The starting design is a 66-residue minibinder that rests two helices against its target, a DUF86 domain-containing protein from Pseudomonadota. All structures and binding effects described here are computed predictions, with no experimental measurement behind them.

Target sequence: MKDRLVLLRHLADCLQRIRDYTADGHEQFLSDRKTQDAVIRNLEIVGQIVRDLGPEYLAGQRPEVPWTRIAGARNILAHQYLGVDLSLVWNIVERDLTALEVAARQLIENSTES

Starting binder sequence: MKIKLTKKQLVMLQMGNHFADFEHEGAVKKLKENGELTDDAKKEARPRQAVFDDIDLKLDKAIDEQ

Modelled complex:
């Protein structure tokens, strides 16, 4: 891991894309394969970034976020051809996205102040 | 004795573990919102979260090794 701020900016970018792609809600997400694929790909990248940053480090900074579960999702999502449940994907969007966005923003602000 | 699992089985178990994690998280959240999250319930909830995380990490490693 070379630069934490670079990874955090990528995390924030991916989270924004997921927010934009899911803006039309759950039913549209379930009916549009391109939206599903885009969300899944970005969540996979999010999980990889969380793993690269270190879930233990992140938990020390923002313990309210389920960093371990987010990092683990990358394997599930990377192997979606084996059968990923869209309900799991939507649980992450519905339950975790806001906390991830807040955490990413705060961590970026903390890094740019030092 | 070991149990041998295919990559598909491991991914499905990891998904199942995530669903259980979400369900447990939701149950705890409801208790908190209702003012029903006792100190005893808090003591039960934290060890269960650690088990979900440990299972997740072990399955993650097993999938990576396939």
């Amino acid at each position: 891991m070379k630069d934490r701020l670079v990874l955090l900016r990528h995390l924030a970018d991916c989270l924004q894309r997921i927010r934009d792609y899911t803006a039309d809600g759950h039913e549209q997400f379930l009916s549009d394969r391109k939206t599903q694929d885009a969300v899944i790909r970005n969540l996979e990248i999010v999980g990889q970034i969380v793993r690269d940053l270190g879930p233990e480090y992140l938990a020390g900074q923002r313990p309210e976020v389920p960093w371990t579960r987010i990092a683990g999702a990358r394997n599930i999502l990377a192997h979606q051809y084996l059968g990923v449940d869209l309900s799991l994907v939507w649980n992450i969007v519905e339950r975790d996205l806001t906390a991830l966005e807040v955490a990413a923003r705060q961590l970026i602000e903390n890094s740019t102040e030092s | 004795m070991k149990i041998k699992l295919t990559k598909k089985q491991l991914v499905m178990l990891q998904m199942g573990n995530h669903f259980a994690d979400f369900e447990h998280e939701g149950a705890v959240k409801k208790l908190k919102e209702n003012g029903e999250l006792t100190d005893d319930a808090k003591k039960e909830a934290r060890p269960r979260q650690a088990v979900f995380d440990d299972i997740d990490l072990k399955l993650d490693k097993a999938i990576d090794e396939q």

The binder's first helix supplies most of the packing. Its Val11, Met15, His18, Phe19 and Phe22 cover a target surface that includes Ile76, Leu82, Leu88 and Ile92. Binder Gln14 hydrogen-bonds to the backbone of target Gly72, while binder Asp21 and Glu25 form salt bridges with target Arg69. On the second helix, Asp53 and Leu57 lean on target Thr68, Ile63 touches target Asn75, and Asp60 and Asp64 pair with target Arg51 and Arg74.

Each mutant is made from, and compared with, the working design, meaning the best design so far.

What happens when Q9E puts a negative charge on the binder's first helix? The substitution is predicted to be tolerated, and the working design stays as it is. Neither Gln9 nor Glu9 makes a lasting contact with the target, which probably explains the indifference. Hydrogen bonds from binder Gln14 to target Gly72 and from binder Asp64 to target Asn75 drop out at no evident cost.

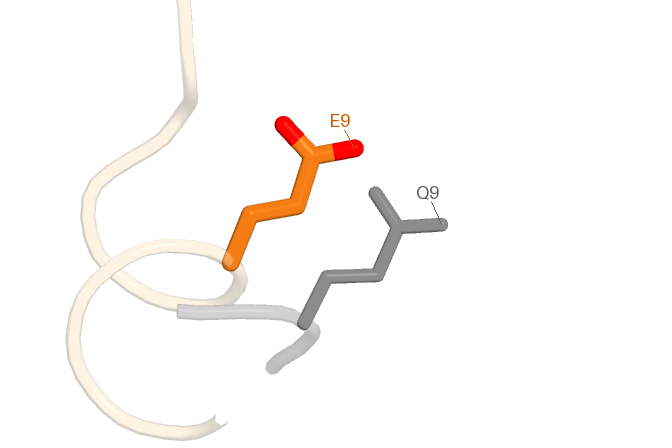
Close-up of Q9E, with the old side chain gray and the new one orange; target residues, otherwise blue, are too distant to be drawn. Dashes in these pictures mark polar contacts in a single prediction; the text goes by what most predictions agree on, which may be fewer bonds.

How does the binder respond to D64Q, which trades an acid on the second helix for a neutral amide? Predicted stability is about the same, so Asp64 stays. Gln64 gives up the salt bridges to target Arg51 and Arg74 but keeps the hydrogen bond to target Asn75. The charge may be dispensable because binder Asp60 pairs with the same two arginines.

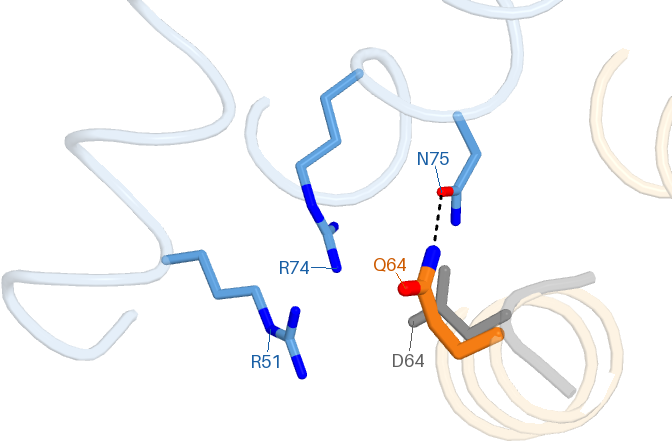
D64Q beside target Arg51, Arg74 and Asn75.

What does D53N, another exchange of acid for amide, do earlier in that helix? It is predicted to be tolerated, with no gain to carry forward. Asn53 rests against target Thr68 just as Asp53 does. Aspartate forms no salt bridge here, so a neutral side chain of nearly the same shape seems to serve equally well.

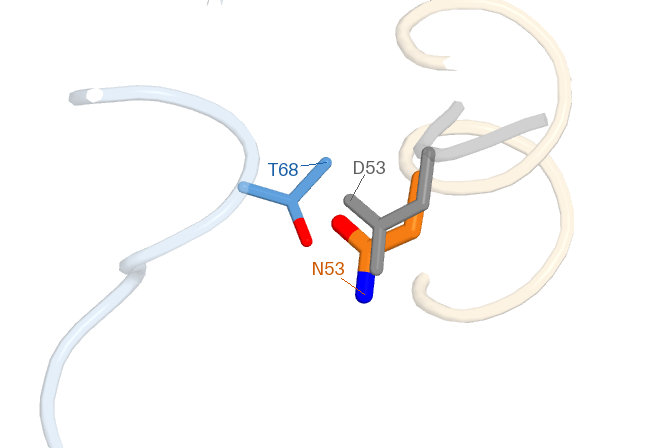
D53N next to target Thr68.

What follows when D64A trims binder Asp64 to a methyl group? The mutant is predicted to destabilize the complex severely, and no reliable bound arrangement emerges. Alanine can neither pair with target Arg51 and Arg74 nor offer target Asn75 a side-chain hydrogen bond. Since glutamine is tolerated, this polar patch appears to need a polar partner of some reach, charged or not.

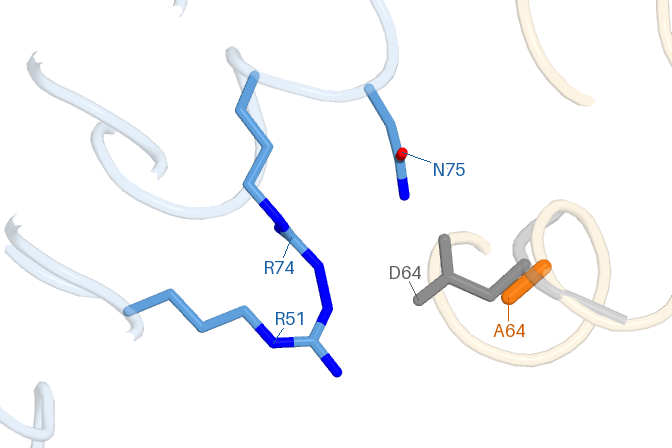
D64A laid onto the earlier design's pose, with target Arg51, Arg74 and Asn75.

How does F22L, replacing an aromatic ring on the first helix with a branched hydrocarbon, fare? It is predicted to be damaging. Phe22 spreads across target Leu88 and Ile92 and also touches target Arg69, Asn91 and Arg95. Leucine may be too short to span that surface, although the mutant's placement is too uncertain to show which contacts suffer.

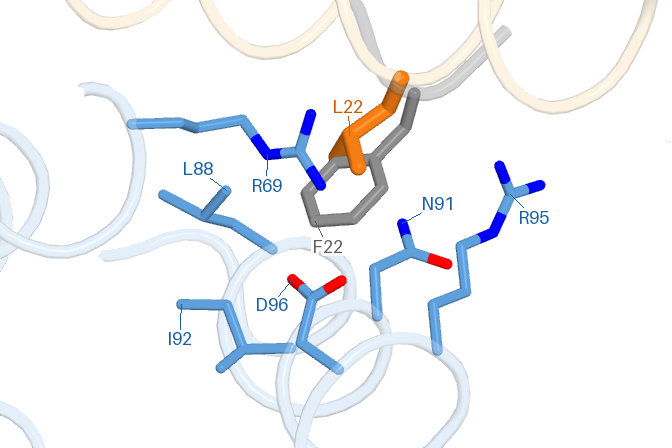
F22L among target Arg69, Leu88, Asn91, Ile92, Arg95 and Asp96.

What is the effect of adding a ring to the first helix through M15F? This substitution is predicted to destabilize the complex. Met15 lies against target Ile76, Val84 and Leu88, whereas the mutant cannot be placed with confidence. Both side chains are hydrophobic, so shape is the likelier problem: a flexible methionine can adapt where a rigid ring may not.

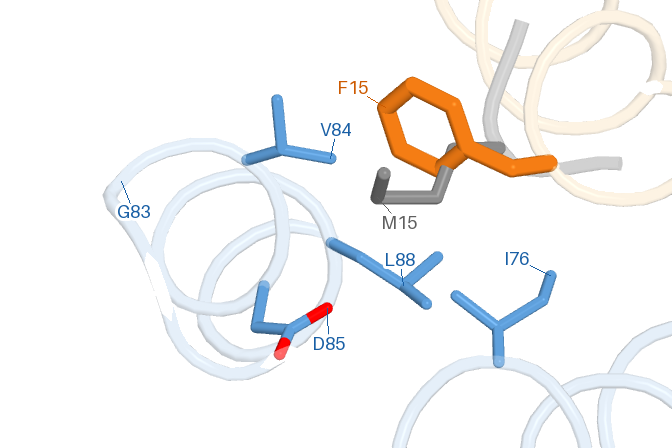
M15F with target Ile76, Gly83, Val84, Asp85 and Leu88.

What comes of I63T, which puts a smaller, more polar residue near the binder's end? It is predicted to be advantageous, and Thr63 enters the working design. Like isoleucine, threonine sits against target Asn75, but the contacts around that residue shift. Binder Gln14 gains a hydrogen bond to it, binder Asp60 exchanges a hydrogen bond for packing, and binder Asp64 loses its hydrogen bond. A hydroxyl plausibly suits this polar neighbor, though the mixed changes reveal no single cause.

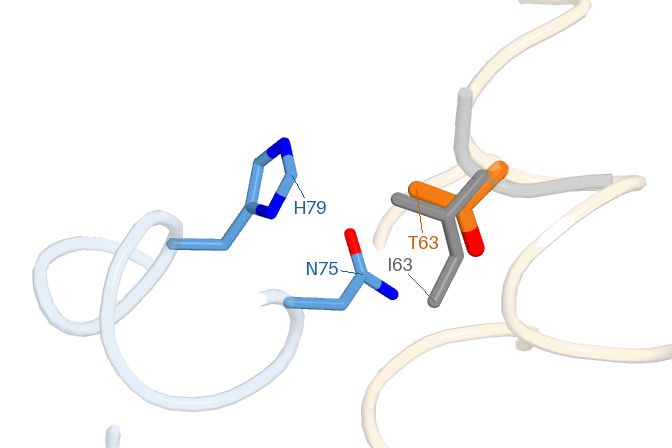
I63T near target Asn75 and His79.

With Thr63 in place, how does the flexible side chain of F22M compare with the ring? The mutant is predicted to be damaging. Met22 retains the contacts with target Arg69, Asn91 and Arg95, including a backbone hydrogen bond to the last, but loses those that Phe22 makes here with target Leu88, Ile92 and Asp96. Binder His18 shifts from target Gly72 and Ile76 toward Leu88 and Ile92, and binder Glu25 loses a salt bridge to target Arg95. The reduced coverage may account for the penalty.

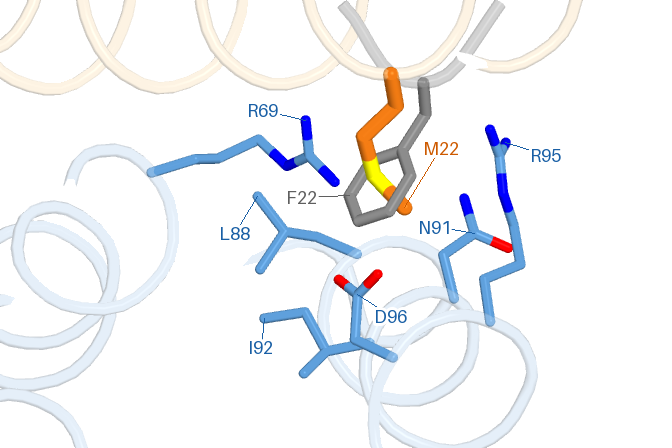
F22M surrounded by target Arg69, Leu88, Asn91, Ile92, Arg95 and Asp96.

What does D53P do within the second helix? It is predicted to be highly damaging. Asp53 leans on target Thr68, but with Pro53 the binder has no dependable position. Proline lacks the backbone amide hydrogen used in helical bonding, so it may distort the helix in a way that the tolerated asparagine does not.

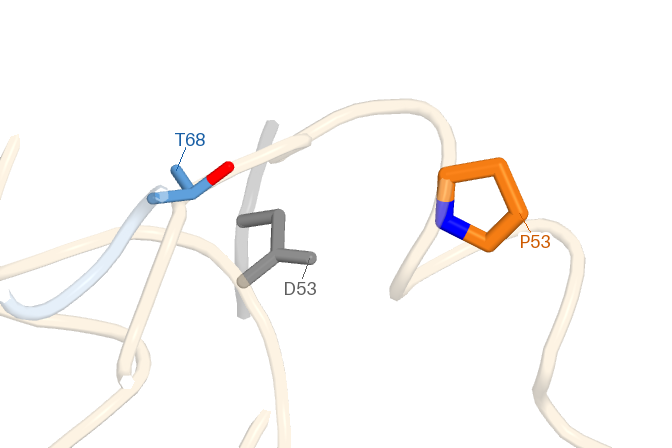
D53P overlaid on the earlier design's pose, beside target Thr68.

How does the interface respond when H18Y exchanges one aromatic side chain for another? Tyrosine is predicted to destabilize the complex greatly, leaving the binding arrangement unresolved. His18, on the first helix, nestles against target Arg69, Gly72, Ala73 and Ile76. Glycine and alanine let a ring approach the target helix closely, and the longer tyrosine probably has too little room.

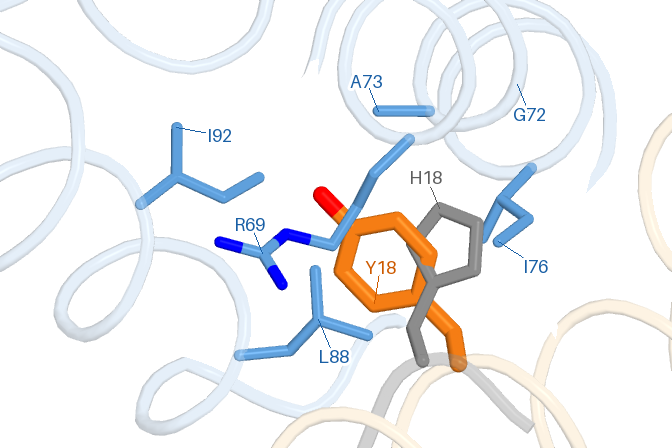
H18Y with target Arg69, Gly72, Ala73, Ile76, Leu88 and Ile92.

What happens when F22I places isoleucine at binder position 22? The substitution is predicted to be severely damaging, and no trustworthy placement is found. Phe22 reaches across target Arg69 and the stretch from Leu88 to Asp96. Isoleucine is shorter and branches right beside the backbone, which could explain a larger penalty than either leucine or methionine incurs.

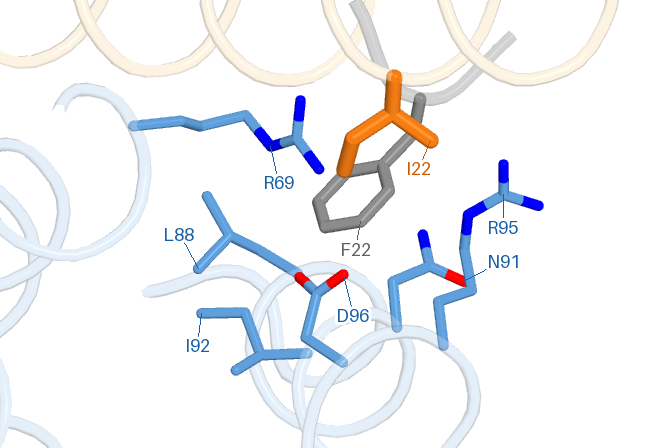
F22I facing target Arg69, Leu88, Asn91, Ile92, Arg95 and Asp96.

What results from D56N, which neutralizes an acid on the binder's second helix? It is predicted to stabilize the complex, and Asn56 joins Thr63 in the working design. Asp56 only grazes target Thr68, Arg69 and Gly72, while Asn56 settles against Thr68 and hydrogen-bonds to it. An amide can donate as well as accept hydrogen bonds, which may suit the threonine. Binder Asp53 also gains a hydrogen bond to Thr68, and binder His18 picks up target Leu88 and Ile92. In exchange, binder Met15 leaves target Val84 and Leu88, and binder Gln14 loses its bond to target Asn75.

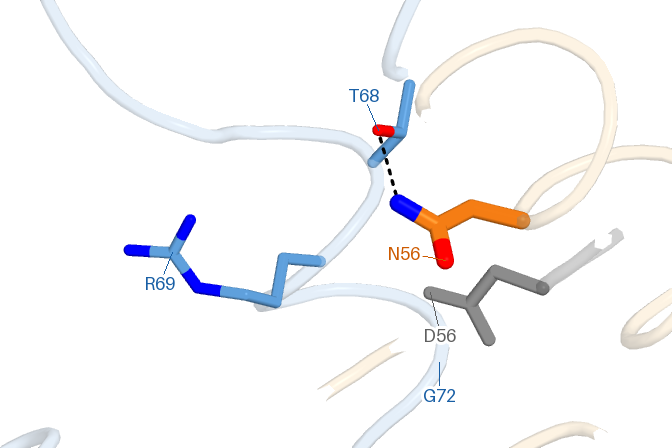
D56N alongside target Thr68, Arg69 and Gly72.

How does F22M fare in a binder that carries Asn56? This time it is predicted to be tolerated, though Phe22 stays. In this working design the ring touches only target Arg69, Asn91 and Arg95, and methionine reproduces those contacts along with the backbone hydrogen bond. With binder His18 already covering target Leu88 and Ile92, there may be less to lose. The same substitution can thus have different effects in different backgrounds.

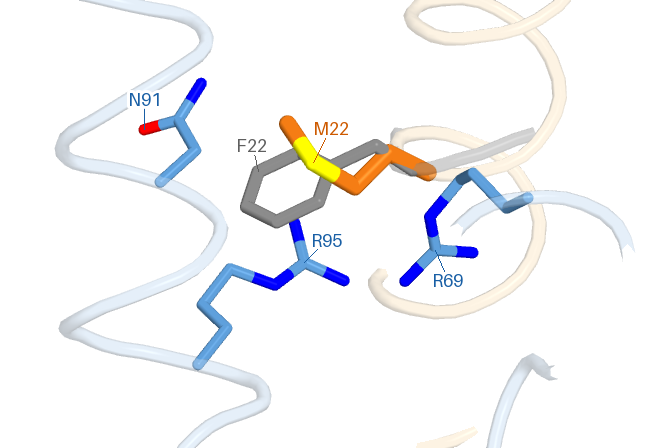
F22M with target Arg69, Asn91 and Arg95.

What does reversing a charge on the second helix with K61D do? The mutant is predicted to be advantageous and becomes the working design. Lys61 has no persistent target partner, whereas Asp61 forms a salt bridge with target Arg51. The benefit plausibly comes from presenting another acid, alongside binder Asp60 and Asp64, to this positive patch.

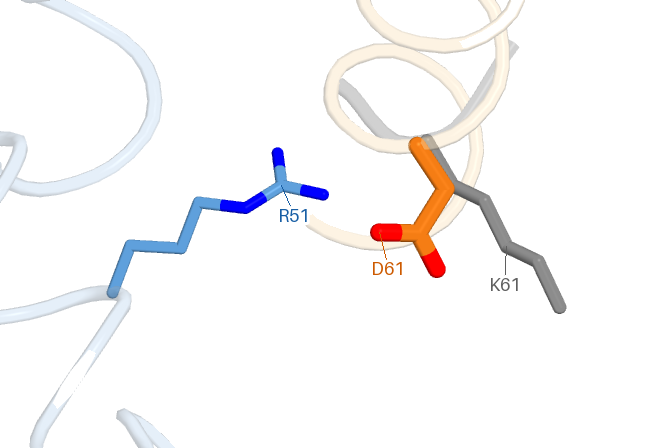
K61D next to target Arg51.

What is the consequence of making the first helix more hydrophobic through Q14L? Leucine is predicted to destabilize the complex sharply, and the binder's position becomes uncertain. Gln14 both touches target Ile76 and hydrogen-bonds to the backbone of target Gly72. Leucine could supply packing but not that bond, suggesting that the amide helps hold the helix in register.

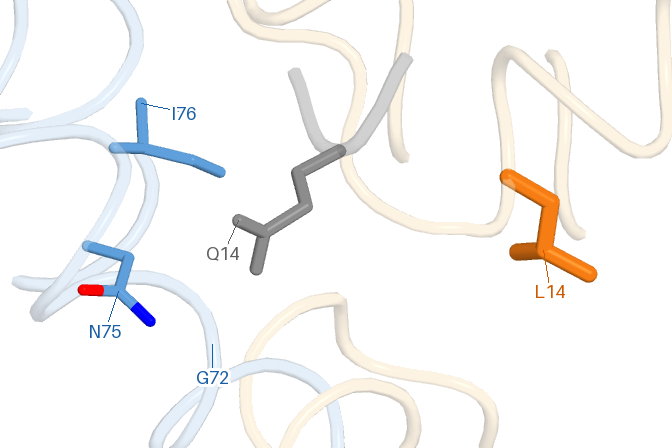
Q14L superimposed on the earlier design's pose, with target Gly72, Asn75 and Ile76.

How does M15T, at the neighboring binder position, turn out? It is predicted to be strongly damaging. Thr15 touches target Ile76 just as Met15 does, so the contacts do not explain the result. Threonine's shorter reach, polarity or weaker preference for helices might contribute. Together with the phenylalanine mutant, it suggests a preference for a long, pliable, nonpolar side chain.

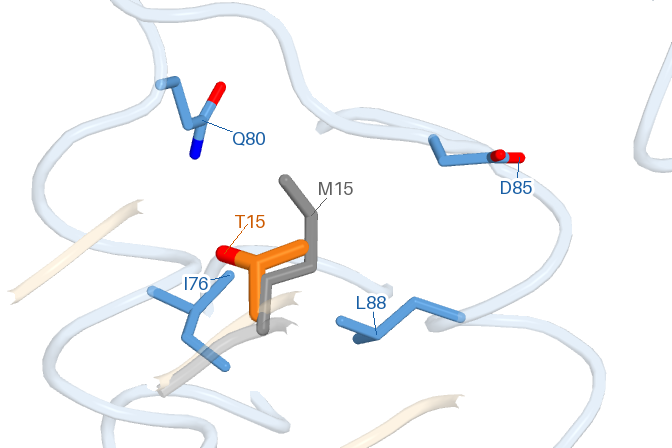
M15T near target Ile76, Gln80, Asp85 and Leu88.

What happens when D53S offers target Thr68 a hydroxyl in place of a carboxylate? The substitution is predicted to destabilize the complex greatly, with no convincing bound arrangement. Binder Asp53 now both rests on Thr68 and hydrogen-bonds to it, and serine may be too short to do both. The earlier tolerance of asparagine points to size and shape mattering more than charge.

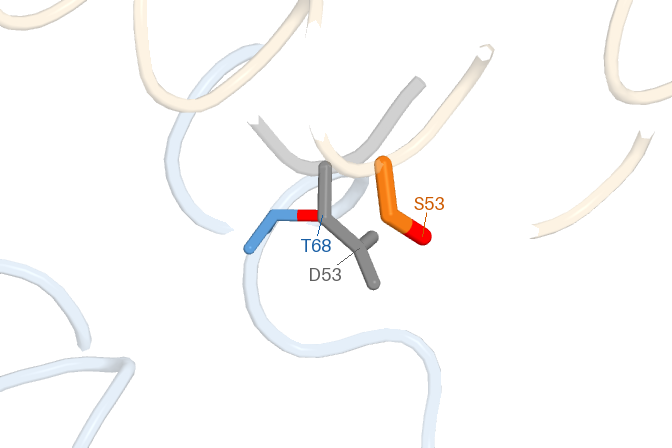
D53S beside target Thr68.

How does the complex respond to a long, positively charged side chain introduced by F22R? Arginine is predicted to be damaging, so Phe22 is retained. Arg22 still touches target Arg69, Asn91 and Arg95, but it brings like charge close to Arg95 and lacks the backbone hydrogen bond to it. Binder Glu25 also loses its salt bridge with that arginine. These costs seem to outweigh the removal of a like-charge approach between binder Lys29 and target Arg95, and the new contacts made by binder Met15 and Asp60.

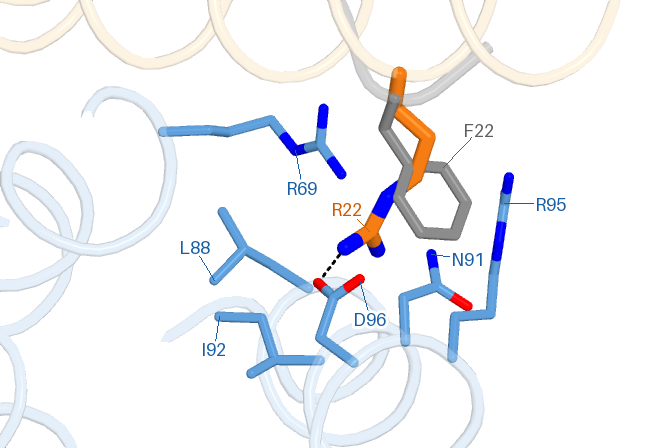
F22R amid target Arg69, Leu88, Asn91, Ile92, Arg95 and Asp96.

The best design overall combines I63T, D56N and K61D, all on the second helix. Together they are predicted to stabilize the complex greatly relative to the start, and the modelled interface is a confident one.

Final binder sequence: MKIKLTKKQLVMLQMGNHFADFEHEGAVKKLKENGELTDDAKKEARPRQAVFDDINLKLDDATDEQ

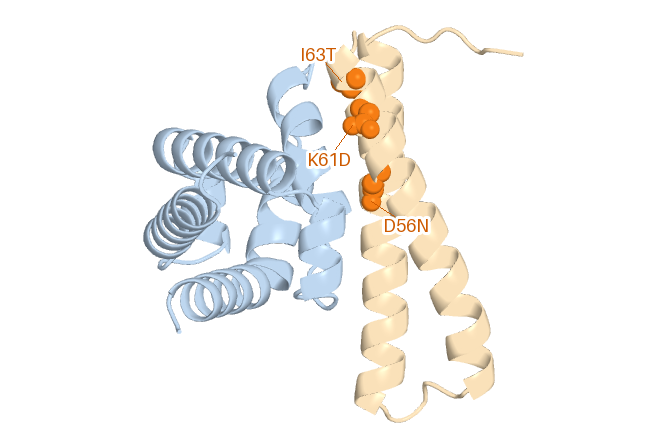
The whole final complex, with the target pale blue, the binder pale orange and the side chains from D56N, K61D and I63T as orange spheres.

Against this target, the predictions favor a first helix with closely fitted side chains. Binder position 14 suits an amide that reaches the backbone of target Gly72, position 15 a flexible methionine against target Ile76, and position 18 a compact histidine ring. Position 22 does most consistently well with phenylalanine over target Arg69, Asn91 and Arg95, with methionine matching it only in the Asn56 background. Binder Asp21 and Glu25 complement the nearby target arginines, though neither is tested by substitution.

On the second helix, the predictions favor polar complementarity: aspartate at position 53 (or asparagine, tolerated in the starting design) and asparagine at 56 for target Thr68, threonine at 63 beside target Asn75, and acids at 60, 61 and 64 facing the patch formed by target Arg51 and Arg74. Glutamine is also tolerated at 64 in the starting design. The predictions argue against proline or serine at binder position 53, alanine at 64, leucine at 14, phenylalanine or threonine at 15, tyrosine at 18, and branched aliphatic side chains or arginine at 22.